Side chains at the interface of a minibinder and a NifU domain protein

We began with a 94-residue minibinder that laid its third and fourth helices against a mostly helical face of its target, a bacterial NIF system FeS cluster assembly NifU N-terminal domain-containing protein. All structures and binding outcomes here were computed, and none was backed by experiment.

Target sequence: MNDDEFEAAVAKIQQEVLSDVRRAFGDVGFERWRKTRYHGRMNDADSFARIRGRCGDTMEIYLKFRDGVVQKATYFTDGCGSSALCGSFTAELAMGRNPDEVCRITGADVLKELGTFPKDEEHCAALAVETLQEALHQYMLNETGQRSEGAAK

Starting binder: SKKERYIERFIRELERFERRYGIDLSKAREAFREALREKASEEEAERMVNAFGKLLSPAPTKEQLATILEKLLRAFFPEYAPVVEDIKRAVYNN

The predicted pose of the binder on its target:
Amino acid sequence: MNDDEFEAAVAKIQQEVLSDVRRAFGDVGFERWRKTRYHGRMNDADSFARIRGRCGDTMEIYLKFRDGVVQKATYFTDGCGSSALCGSFTAELAMGRNPDEVCRITGADVLKELGTFPKDEEHCAALAVETLQEALHQYMLNETGQRSEGAAK
Amino acid sequence: SKKERYIERFIRELERFERRYGIDLSKAREAFREALREKASEEEAERMVNAFGKLLSPAPTKEQLATILEKLLRAFFPEYAPVVEDIKRAVYNN
Repeated sequence: MNDDEFEAAVAKIQQEVLSDVRRAFGDVGFERWRKTRYHGRMNDADSFARIRGRCGDTMEIYLKFRDGVVQKATYFTDGCGSSALCGSFTAELAMGRNPDEVCRITGADVLKELGTFPKDEEHCAALAVETLQEALHQYMLNETGQRSEGAAK
Repeated sequence: SKKERYIERFIRELERFERRYGIDLSKAREAFREALREKASEEEAERMVNAFGKLLSPAPTKEQLATILEKLLRAFFPEYAPVVEDIKRAVYNN
């Protein structure tokens, strides 16, 4: 097989994979899968959590608060594209919300934002939200200690 | 050799996904190893491992991985196409 035939065969496979991804995740999920948002570990986070799900995927969620609302949220995962999508949308849902609003975010909310999503992968949404809720819990613990220090000032 | 290093890189990527998904792709690994040794030049092996890396970014679901492996076998190593059934069994638990 010459170089042109090789590249054409790879391009065809890539197009078929892209088509399969679009069918599985829908337009919203496909675009986020191609170019994710909210990805990365946050060195200056106010809190974070890291949970390993039963599937073996690890999800990390980082939160930074300003003026009582989430100013910045990020995710990091060693999981597949489904985990990355769920992490990305979980972080997005947290943006701009106060702790009370964040604690009400559910896996169902994440799946609603995605619309089309493989049923076998829905556990990725639960893991991402679980990780968000643990990050929020850590923030609330830090806030209690910070509030105590602030009162002493 | 360089060719064996490219083959080993390809196989390590498969092993990474085997561990990630808890699936057994040993027959696919054997098929790709043999196919690359028997049917690919050094340059072709390098191109294949690089193409595989591109197809794995972003990281696929296990079903998408099965599709990638099937299409690579059918496009480049059609005499190894029977292994597709083993890949499907490993991924779909049947």

Most contacts ran along the target's first helix, from Asp3 to Phe25, with others near Trp33 and Gly81. Each step mutated the best design so far, which I call the reference.

Step one put leucine in place of binder Ala51, which touched target Phe6 and Val10, and methionine in place of Pro58, which touched target Trp33. This binder was predicted to bind far more weakly than the reference. It had no reliable pose, and the step could not separate the two mutations.

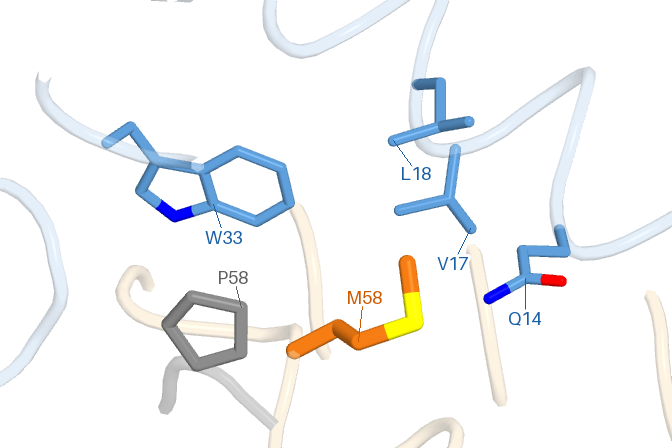
Methionine (orange) in place of Pro58 (gray), overlaid on the earlier pose, with target Gln14, Val17, Leu18 and Trp33 in blue. Only one of the repeated predictions is pictured each time, with dashes for its possible hydrogen bonds; only those that persist from model to model count as bonds in the text.

Next came tyrosine in place of Phe76, whose ring lay against target Met1, Phe6, Ala9 and Val10. The variant was expected to bind less tightly than the reference. Its placement was uncertain, but a hydroxyl may have been costly to bury in so nonpolar a patch.

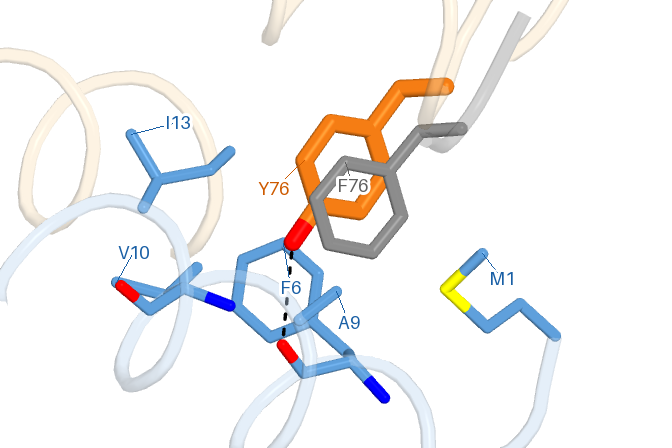
Tyrosine in place of Phe76, with target Met1, Phe6, Ala9 and Val10.

Step three paired valine in place of Leu55 with phenylalanine in place of Lys71. The leucine had touched target Ile13 and Gln14, while the lysine lay along Ile13 and formed a salt bridge with Glu16. The pair left the predicted hold much looser, with no dependable pose. Lost reach at 55 or lost charge at 71 could have contributed.

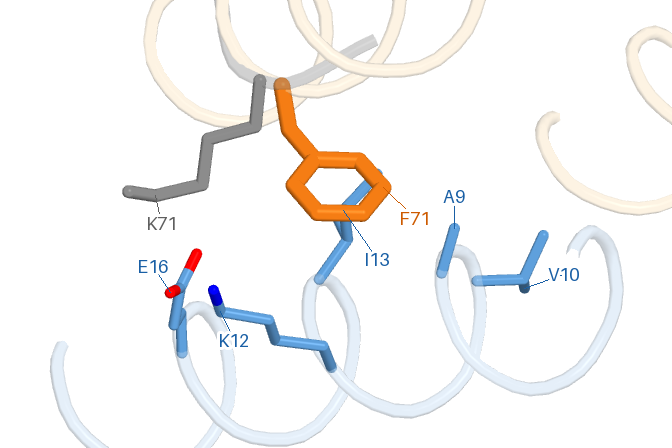
Phenylalanine in place of Lys71, overlaid on the earlier pose near target Lys12, Ile13 and Glu16.

Step four put leucine in place of Arg47, which rested on target Phe6 and made a salt bridge with Asp3. With this mutation, the binder was expected to bind far less tightly. No clear pose emerged, plausibly because leucine could not pair with that acidic end of the helix.

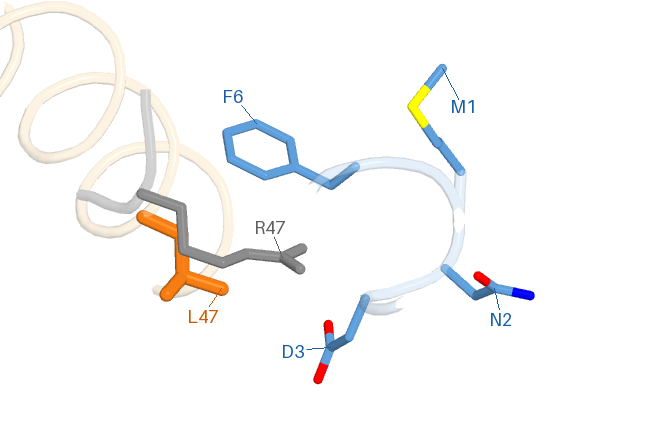
Leucine in place of Arg47, overlaid on the earlier pose near target Asp3 and Phe6.

Step five evaluated leucine in place of Lys71, the partner of target Ile13 and Glu16. Predicted binding was far weaker, and the pose was unresolved. Leucine offered a hydrocarbon surface, as lysine's stem did, so the missing positive tip was the likely problem.

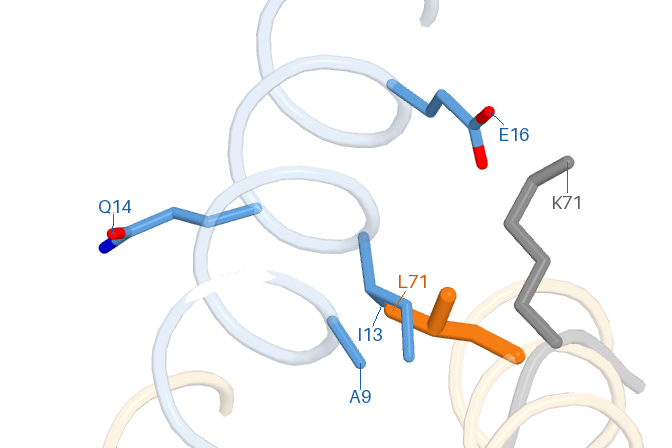
Leucine in place of Lys71, overlaid on the earlier pose near target Ile13 and Glu16.

Then came glutamate in place of Leu72, which leaned on target Ile13. This variant was expected to bind much less tightly. It could not be placed reliably, but a carboxylate would probably have lost water there without gaining a partner.

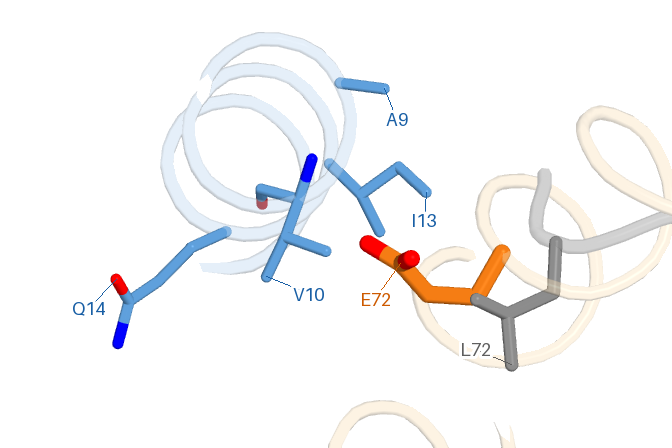
Glutamate in place of Leu72, overlaid on the earlier pose near target Val10 and Ile13.

Step seven combined threonine in place of Arg47, which met target Asp3 and Phe6, with tyrosine in place of Pro58, beside target Trp33. Together they left the modelled hold looser and the pose uncertain. Removing arginine's charge may again have mattered, though tyrosine's share was unknown.

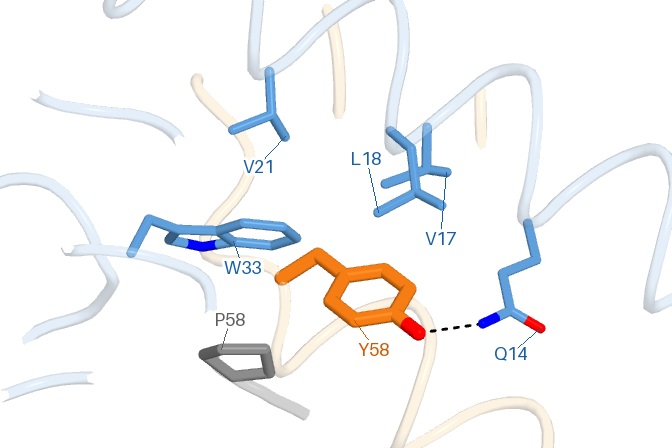
Tyrosine in place of Pro58, with target Val17, Leu18, Val21 and Trp33.

Step eight put methionine in place of Pro58 on its own, where proline had reached only target Trp33. With it, the binder was expected to bind more tightly, and it became the reference. Met58 touched target Gln14, Val17, Leu18 and Trp33, apparently filling nonpolar space beyond proline's reach. Binder Pro60 gained contact with target Phe25, and binder Gln64 traded packing against Val21 for a hydrogen bond to Asp20. In hindsight, this implicated Leu51 in step one.

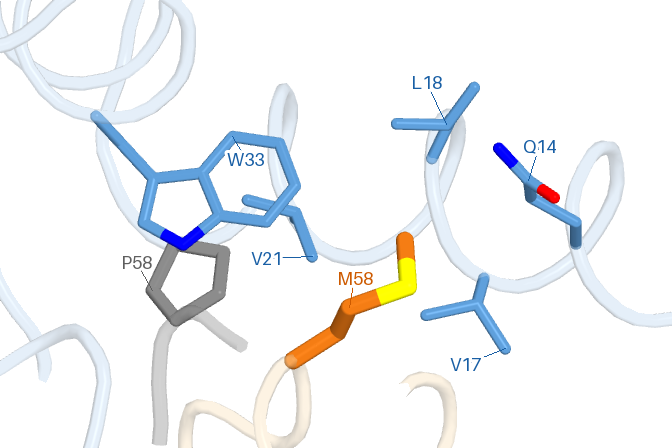
Methionine in place of Pro58, with the old binder overlaid on the new pose near target Val17, Leu18 and Trp33.

Step nine brought methionine in place of Pro60, a loop residue against target Val21 and Phe25, and serine in place of Thr67, which had no consistent contact. This binder was predicted to bind more strongly, and both mutations were carried forward. Met60 kept proline's contacts, added target Trp33, Gly81 and Leu85, and hydrogen-bonded through its backbone to Ser82. Ser67 only grazed target Asp20. Binder Lys71 moved its salt bridge from Glu16 to Asp20, and Gln64 lost its hydrogen bond. Broader loop packing was a plausible explanation, but neither mutation was tested alone.

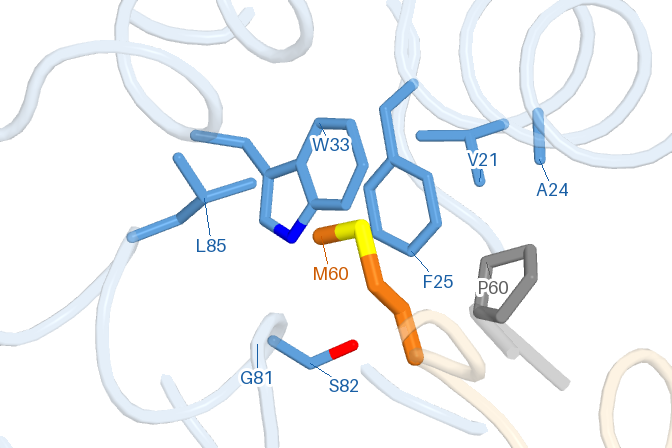
Methionine in place of Pro60, with target Val21, Phe25, Trp33, Ser82 and Leu85.

Step ten put glutamate in place of Ile68, which sat on target Val17. The variant was expected to bind far less tightly than the reference. It had no trustworthy pose, probably because a charge had been pushed into the hydrophobic middle of the interface.

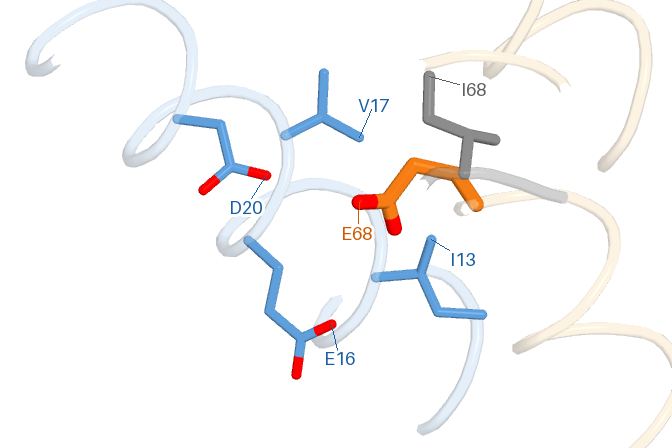
Glutamate in place of Ile68, with target Ile13, Glu16, Val17 and Asp20.

Next was isoleucine in place of Gln64, which by then only brushed target Asp20, Val21, Ala24 and Phe25. It left the predicted hold much tighter, and this design became the reference. Ile64 settled against Asp20 and Val21, suggesting that a compact, branched hydrocarbon fitted better than an amide. Elsewhere, binder Arg20 met target Cys55 and Asp57 and formed a salt bridge with Glu121, which may also have helped. Binder Thr61 lost contact with Glu121, and Lys71 lost its bridge to Asp20.

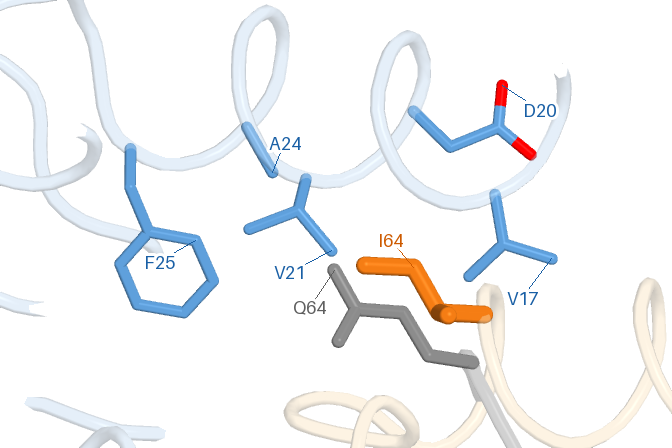
Isoleucine in place of Gln64, with target Asp20, Val21, Ala24 and Phe25.

Step twelve put isoleucine in place of Met58, which lay against target Val17, Leu18 and Trp33. With it, the binder was expected to bind less tightly. Isoleucine kept the same partners, so the local contacts did not explain the result, although binder Arg20 lost touch with target Cys55.

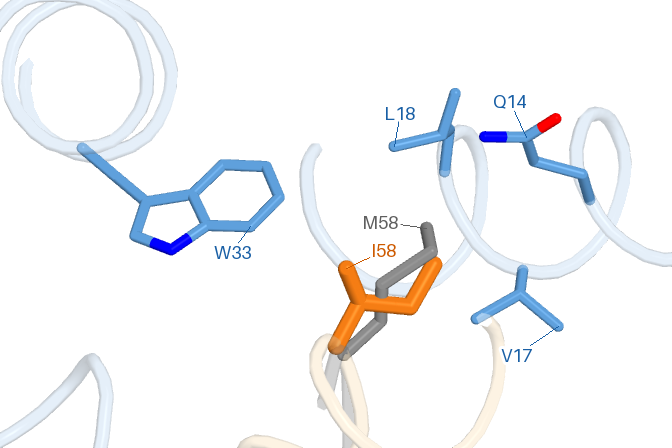
Isoleucine in place of Met58, with target Gln14, Val17, Leu18 and Trp33.

Step thirteen evaluated methionine in place of Ile64, the neighbour of target Asp20 and Val21. Computed binding was far weaker than the reference's. Methionine touched Val21 and Phe25, binder Thr61 regained target Glu121, and binder Arg20 left Cys55. Both side chains were hydrophobic, so shape seemed to matter here.

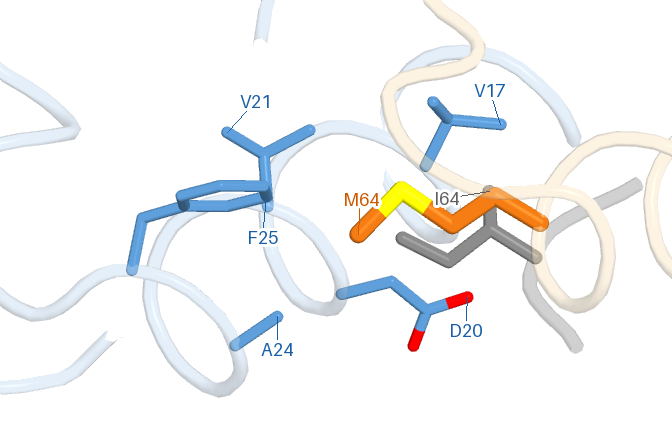
Methionine in place of Ile64, with target Asp20, Val21 and Phe25.

Step fourteen joined methionine in place of Ala51, against target Phe6 and Val10, with isoleucine in place of Phe76, against target Met1, Phe6 and Ala9. The variant was expected to bind about as well as the reference, which stayed. Met51 kept alanine's partners and Ile76 lost Ala9, while binder Phe52 and Leu55 picked up Phe6 and Val10, respectively, perhaps compensating. Since methionine fitted at 51 in this design, bulk alone did not explain the earlier result with leucine.

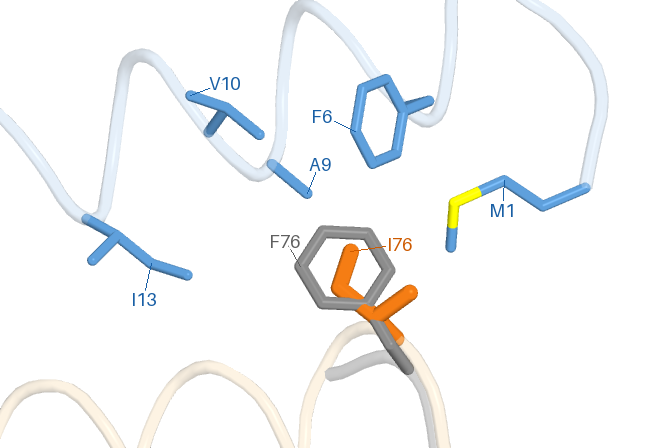
Isoleucine in place of Phe76, with target Met1, Phe6 and Ala9.

Then came glycine in place of Ala51, removing the methyl group that touched target Phe6 and Val10. It left the predicted hold about as it was, and was not kept. Glycine hardly reached either residue, but binder Phe52 and Leu55 again made those contacts and may have covered the gap.

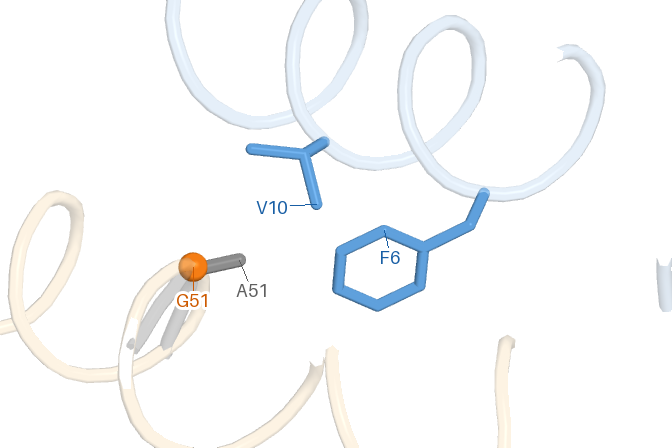
Glycine in place of Ala51, with target Phe6 and Val10.

Step sixteen put leucine in place of Phe76, the ring beside target Met1, Phe6 and Ala9. With it, the binder was expected to bind about as tightly, and the reference stood. Leucine retained Met1 and Phe6, suggesting that a nonpolar side chain sufficed without being aromatic.

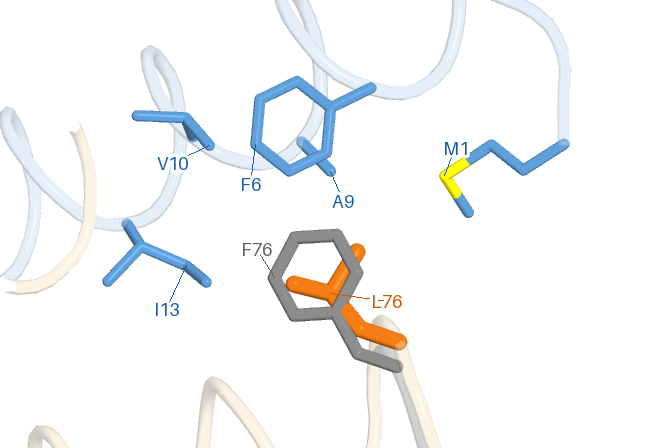
Leucine in place of Phe76, with target Met1, Phe6 and Ala9.

The best design in the series was that of step eleven, carrying Met58, Met60, Ile64 and Ser67. It was predicted to bind far more tightly than the start, with a confidently modelled interface.

Final binder: SKKERYIERFIRELERFERRYGIDLSKAREAFREALREKASEEEAERMVNAFGKLLSMAMTKEILASILEKLLRAFFPEYAPVVEDIKRAVYNN

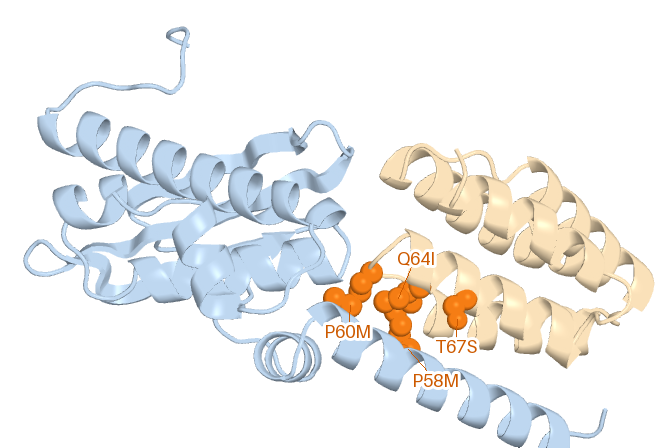
The final complex, with the target pale blue, the binder pale orange and side chains that differ from the start as orange spheres.

So what did this target want from a binder? The predictions favored hydrophobic cover over target Val17, Leu18, Val21, Phe25 and Trp33. On the binder, that meant flexible methionine at 58, branched isoleucine at 64 and 68, and methionine at 60, though that was tested only alongside Ser67. They also favored positive side chains near the target's acids, with Arg47 beside Asp3 and Glu7 and Lys71 beside Glu16, although lysine's salt bridge did not persist. Binder Arg20 paired with target Asp57 and Glu121 but was never varied.

Near target Phe6 there was more freedom: binder position 76 accepted phenylalanine or leucine, and 51 accepted alanine or glycine. The predictions argued against glutamate at 68 or 72, leucine at 47 or 71, tyrosine at 76 and probably leucine at 51. They also disfavored isoleucine at 58 and methionine at 64, where a side chain apparently needed a matching shape as well as a nonpolar surface.